Recognition of a NifU C-terminal domain protein by a helical minibinder

An aspartate stands out on this site, its negative charge set beside a patch of leucine, valine, alanine and proline side chains. The target is the NIF system FeS cluster assembly NifU C-terminal domain-containing protein from Myxococcota, possibly represented here by a single domain.

Target sequence: MPASIDQLLKVCREVLAPLVKADGGELYIVAVEPDHLTLHLAGSYSGCPGVTLTTRGVIEPAVLAVAPSAKVVVTSGARVPEGASLIS

Starting minibinder, 78 residues: GPAAVFRSFGAYFKRLIRQAKSKGRPSPARIIRLARRHARFLIDVFGKDEEERREVKRMAEDFVDDIIEDLKKRGLNQ

Modelled complex:
Amino acid sequence: MPASIDQLLKVCREVLAPLVKADGGELYIVAVEPDHLTLHLAGSYSGCPGVTLTTRGVIEPAVLAVAPSAKVVVTSGARVPEGASLIS
Amino acid sequence: GPAAVFRSFGAYFKRLIRQAKSKGRPSPARIIRLARRHARFLIDVFGKDEEERREVKRMAEDFVDDIIEDLKKRGLNQ
């Protein structure tokens, strides 16, 4: 069953953004569609494996908990994709 | 299911705890607040009926307790 855009946005705001911010990063939504979420990680990461551990350890499990069929793409870097929205 | 998500979050929080020890941030209080916030969210996501909600609440309590205990073991309980 496809997840609604509202469900995907909720997990981003309530779960993912607080954890990313605690790690010194910034979380951007690049695109959100039913069952498809593209995110971008920017900012200072002072921890170990960074983007891969965050993606596999936090982002994917949290999104799949609310949207088991969703596809998640995560990019990273100082240059934020055009049109991306920072989650604060 | 919920056990797998709590295990994944546990591994991530262990990383945060190591960072707090080595770099002084985030604070132990912030780590605990985040853990409780995420546990509550997962209870709502996975707690479809009362029986499942009770079980996920137990997992959530264990998750938060493990984080607090890990903080204590590393001298970050202040």

At the start, the binder's first helix laid Phe9, Tyr12 and Phe13 on the patch and paired Arg15 with the aspartate, target Asp23. Its second helix contributed Leu34, His38, Phe41, Val45 and Phe46. All structures and binding effects described here are computed estimates that await testing by experiment.

Step 1. Valine was put in place of the binder's Phe41, whose ring reached from the second helix to target Val11, Val15 and Val66. The change was predicted to weaken binding, and the starting design remained the running best. No reliable bound arrangement emerged, but valine was probably too short to span these side chains.

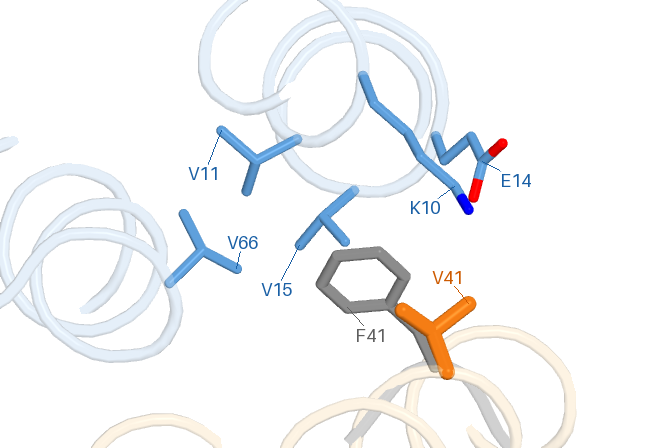
Valine (orange) in place of Phe41 (gray), superimposed on the earlier design's pose, with target Lys10, Val11, Glu14, Val15 and Val66 in blue. Here and below, any dashes link polar atoms that lie close in one sampled model; the discussion ignores those that don't recur across predictions.

Step 2. Alanine was tried in place of Leu16, a first-helix residue resting against target Asp23. The predicted loss was large, and leucine stayed. The binder could not be placed with confidence, suggesting that leucine's bulk helped to seat this edge of the interface.

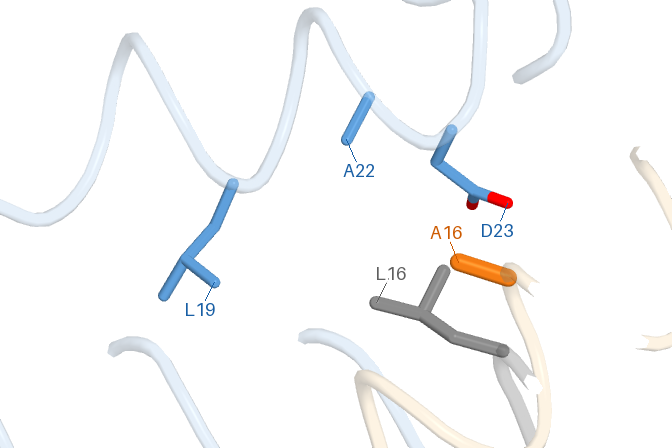
Alanine in place of Leu16, near target Leu19, Ala22 and Asp23.

Step 3. Arginine went in place of Tyr12, which lay against target Leu19, Thr54 and Val58 and hydrogen-bonded to Asp23 and the Leu19 backbone. This was predicted to be strongly deleterious and was dropped. The complex became uncertain; despite the nearby aspartate, a flexible cation presumably suited the largely nonpolar pocket poorly.

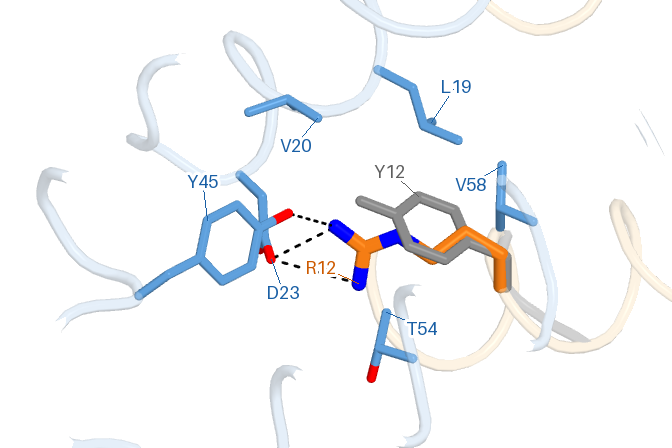
Arginine in place of Tyr12, among target Leu19, Asp23, Tyr45, Thr54 and Val58.

Step 4. Phenylalanine was put in place of Leu34, which covered target Pro18 and Leu19 from the second helix. Binding was predicted to weaken greatly, so leucine was retained. No dependable pose was found, perhaps because the larger, rigid ring crowded a close fit.

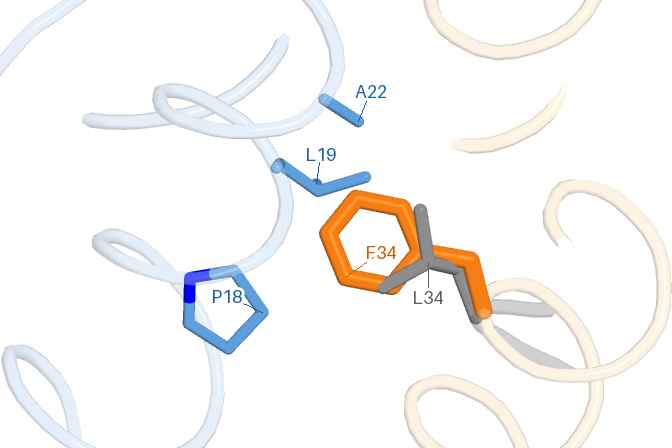
Phenylalanine in place of Leu34, superimposed on the earlier design's pose, with target Pro18, Leu19 and Ala22.

Step 5. Arginine was introduced in place of Asp65, a third-helix residue with no lasting target contact. The result was a predicted gain, and this variant became the running best. Arg65 also stayed clear of the target. Elsewhere, binder Arg30 met target Ala22 and binder Phe41 met Ala62, while His38 lost its hydrogen bond to the target's Val15 backbone. These contacts do not clearly explain the gain, which may have been an indirect effect of charge.

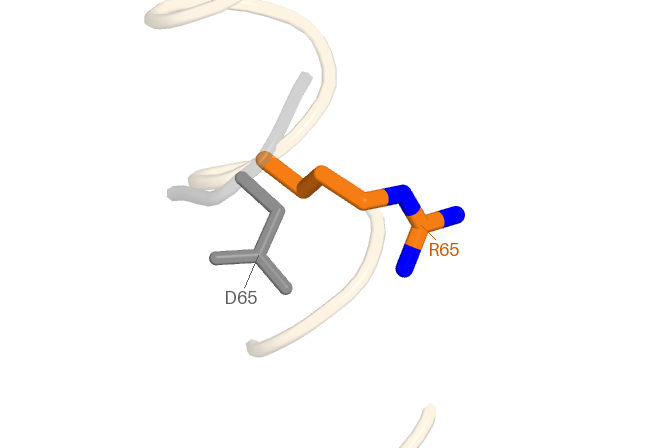
Arginine in place of Asp65, with no target residue near enough to show.

Step 6. Alanine was tried in place of Leu34, the binder's contact with target Pro18 and Leu19. A large predicted loss left the running best unchanged. The binding mode was again unresolved. With both a larger and a smaller side chain disfavored, the position appeared to need leucine's particular size and shape.

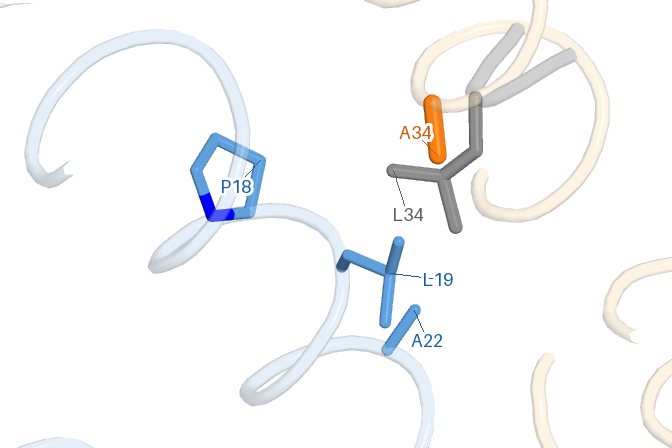
Alanine in place of Leu34, facing target Pro18, Leu19 and Ala22.

Step 7. Histidine went in place of Phe9, a first-helix ring lying on target Val58 and Ala62. The change was predicted to be deleterious and was not kept. His9 preserved those contacts and hydrogen-bonded to the Val58 backbone, while binder Ser8 and Tyr12 bonded to the backbones of target Gly57 and Leu19, respectively. The added bonds apparently did not repay the cost of burying a more polar ring.

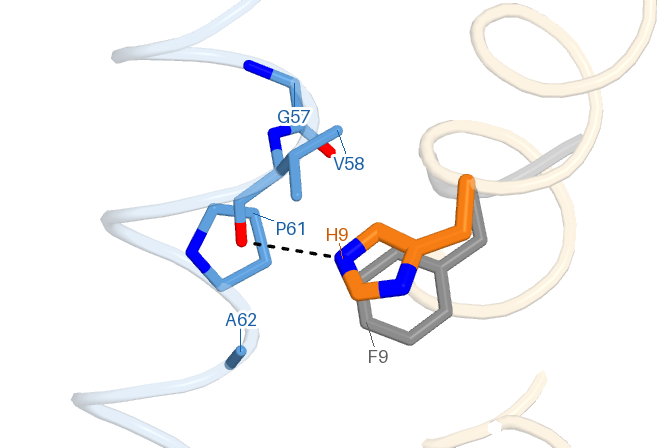
Histidine in place of Phe9, beside target Gly57, Val58, Pro61 and Ala62.

Step 8. Serine was put in place of Leu16, which leaned on target Asp23. It was predicted to weaken binding sharply and was discarded. No trustworthy complex resulted. Although a hydroxyl can bond to a carboxylate, serine fared like alanine, implying that nonpolar bulk mattered more here.

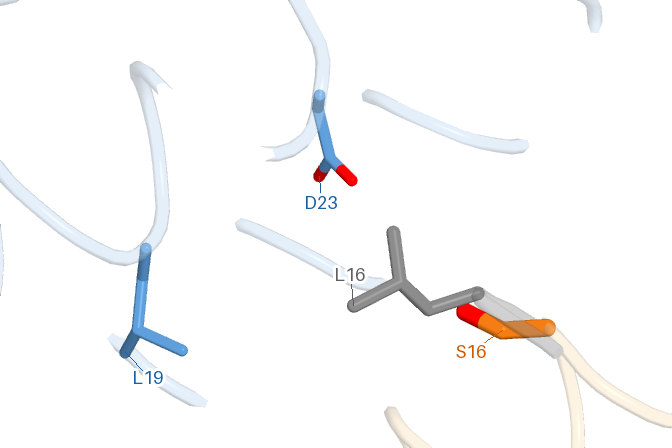
Serine in place of Leu16, with target Leu19 and Asp23.

Step 9. Tryptophan was introduced in place of Arg30, which touched target Ala22 from the second helix. The predicted loss was large, and arginine remained. The binder's position became uncertain, so the cause was unclear; either the bulky indole or the missing charge could have contributed.

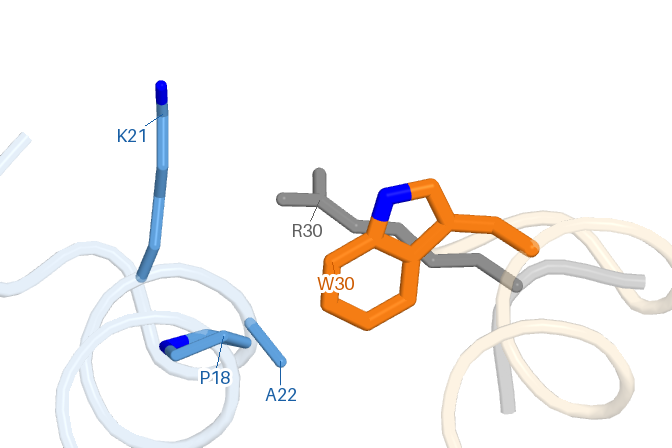
Tryptophan in place of Arg30, near target Pro18, Lys21 and Ala22.

Step 10. Threonine was tried in place of Pro26, a binder loop residue also resting on target Ala22. Predicted to weaken binding, it was set aside. Thr26 only grazed Ala22, although binder Arg25 and His38 gained hydrogen bonds to the backbones of target Asp23 and Val15, respectively. Proline may have supplied both a snug contact and a stiffer loop.

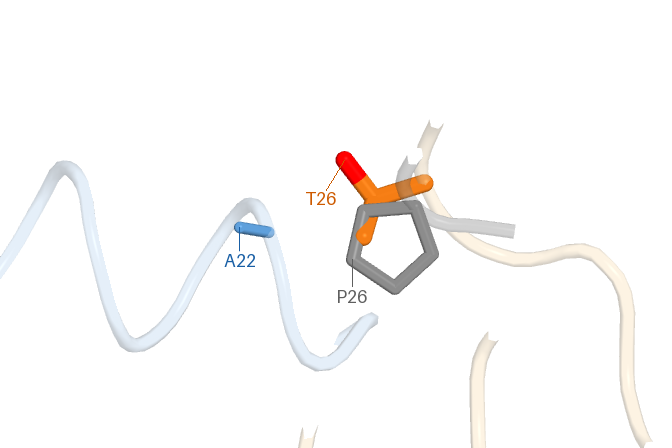
Threonine in place of Pro26, next to target Ala22.

Step 11. Histidine went in place of Ser8, which sat against target Gly57 and Pro61 early in the first helix. This was predicted to be strongly deleterious, and serine was kept. His8 touched Pro61 but not Gly57. Among other shifts, binder Phe9 reached target Val15, and binder Phe41 exchanged Ala62 for Lys10. A ring at such close quarters probably nudged the binder out of its seat.

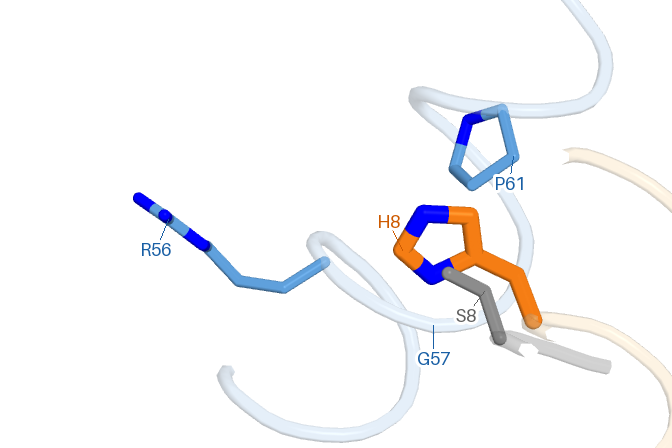
Histidine in place of Ser8, with target Arg56, Gly57 and Pro61.

Step 12. Lysine was put in place of Gln19, a first-helix residue hydrogen-bonded to target Asp23. The change was predicted to strengthen binding and joined Arg65 in the running best. Lys19 formed a salt bridge with Asp23 and a hydrogen bond to its backbone. The gain likely came from giving the carboxylate a charged partner where there had been a neutral amide.

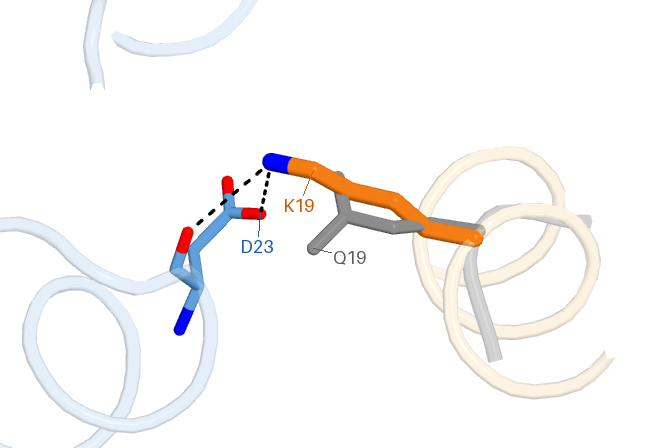
Lysine in place of Gln19, beside target Asp23.

Step 13. Tryptophan was tried in place of Phe41, by then in contact with target Val11, Val15, Ala62 and Val66. It was predicted to be beneficial and was carried forward. Trp41 gave up Val11 but held the rest. Binder Tyr12 and Arg15 settled against target Asp23, Tyr12 bonded to the Leu19 backbone, and binder Phe9 left Val58. Given the predicted loss with valine, a broad side chain seemed to fill this hollow best.

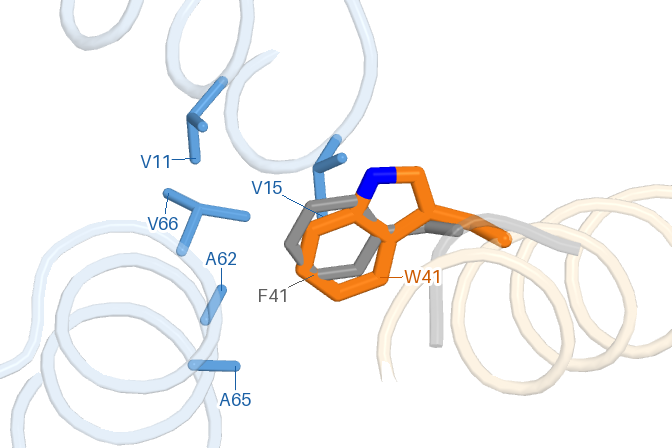
Tryptophan in place of Phe41, among target Val11, Val15, Ala62, Ala65 and Val66.

Step 14. Glutamine was introduced in place of Tyr12, which now touched target Leu19, Asp23, Leu53, Thr54 and Val58 and hydrogen-bonded to Asp23, Tyr45 and the Leu19 backbone. A predicted loss followed, and the running best stood. Gln12 bonded to Thr54 but packed only against Val58, and binder Arg15 lost its salt bridge to Asp23. A slim amide apparently could not replace the ring's surface.

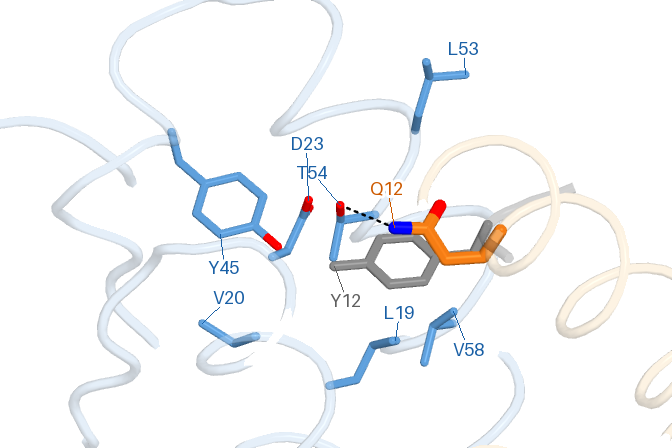
Glutamine in place of Tyr12, with target Leu19, Asp23, Tyr45, Leu53, Thr54 and Val58.

Step 15. Isoleucine went in place of Arg37, which hydrogen-bonded from the second helix to the backbone of target Glu14. Binding was predicted to weaken, so arginine stayed. Ile37 made no persistent target contact, presumably because its side chain lacked both reach and a hydrogen-bond donor.

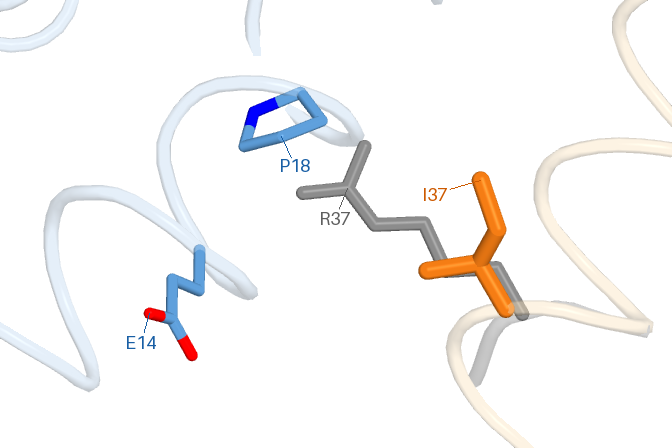
Isoleucine in place of Arg37, near target Glu14 and Pro18.

Step 16. Alanine was put in place of Tyr12, whose side chain filled the space among target Leu19, Asp23, Leu53, Thr54 and Val58. The change was predicted to be deleterious and was dropped. Ala12 merely brushed Leu19, Leu53 and Val58. Binder Leu34 and His38 lost contact with target Leu19, though Leu16 gained it. Removing the ring probably left the pocket underfilled.

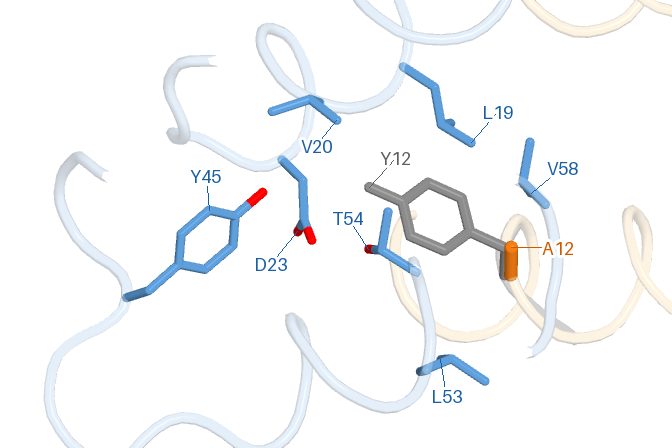
Alanine in place of Tyr12, amid target Leu19, Asp23, Tyr45, Leu53, Thr54 and Val58.

Step 17. Phenylalanine was tried in place of Tyr12, which occupied that same pocket and hydrogen-bonded to target Asp23, Tyr45 and the Leu19 backbone. This brought a predicted gain and a new running best. Phe12 made none of those bonds but lay against Leu19, Asp23, Thr54 and Val58, and binder Phe9 also reached Leu19. Together with the arginine, glutamine and alanine variants, this suggested that the ring was the valuable part, and that the hydroxyl cost more to bury than its bonds returned.

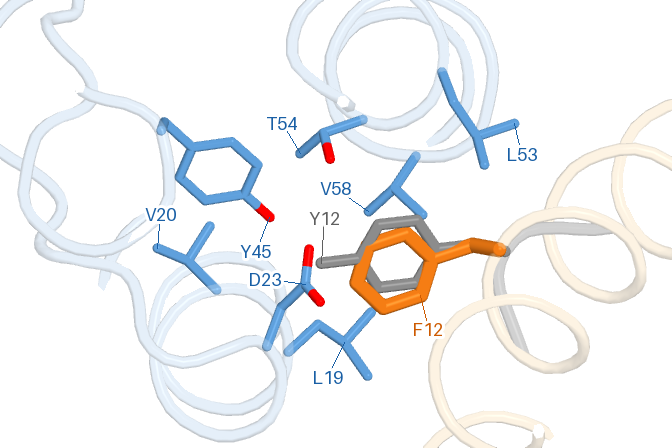
Phenylalanine in place of Tyr12, with target Leu19, Asp23, Tyr45, Leu53, Thr54 and Val58.

The best design overall combined Phe12, Lys19, Trp41 and Arg65, for a large predicted gain over the start.

Final sequence: GPAAVFRSFGAFFKRLIRKAKSKGRPSPARIIRLARRHARWLIDVFGKDEEERREVKRMAEDFVRDIIEDLKKRGLNQ

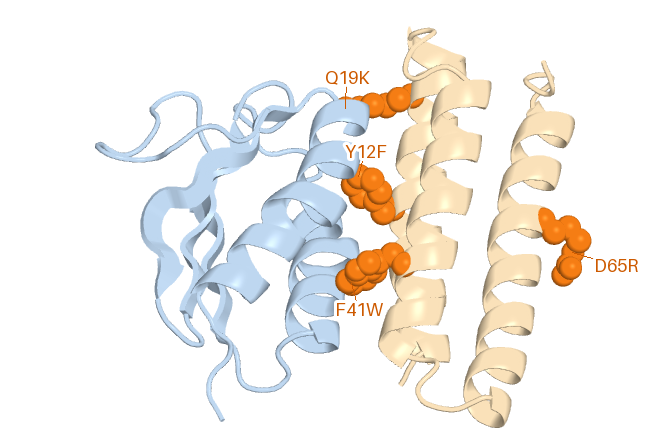
The final complex, with the target pale blue, the binder pale orange and the side chains that differ from the start as orange spheres.

The predictions favored a nonpolar core around target Leu19, Val58 and Val15. On the binder, this meant phenylalanine at positions 9 and 12, tryptophan at 41 and a closely fitting leucine at 34, supported by Phe13 and His38, which were never varied. Around target Asp23, they favored leucine at 16 and a positive charge at 19, alongside the salt bridge from Arg15. At the rim, they preferred a small serine at 8, proline at 26 and arginine at 30 and 37; away from the interface, arginine was preferred to aspartate at 65. They disfavored shrinking the core side chains or Leu16, adding bulk at 8 or 34, and placing polar or charged groups at 9 or 12, even when those groups made hydrogen bonds.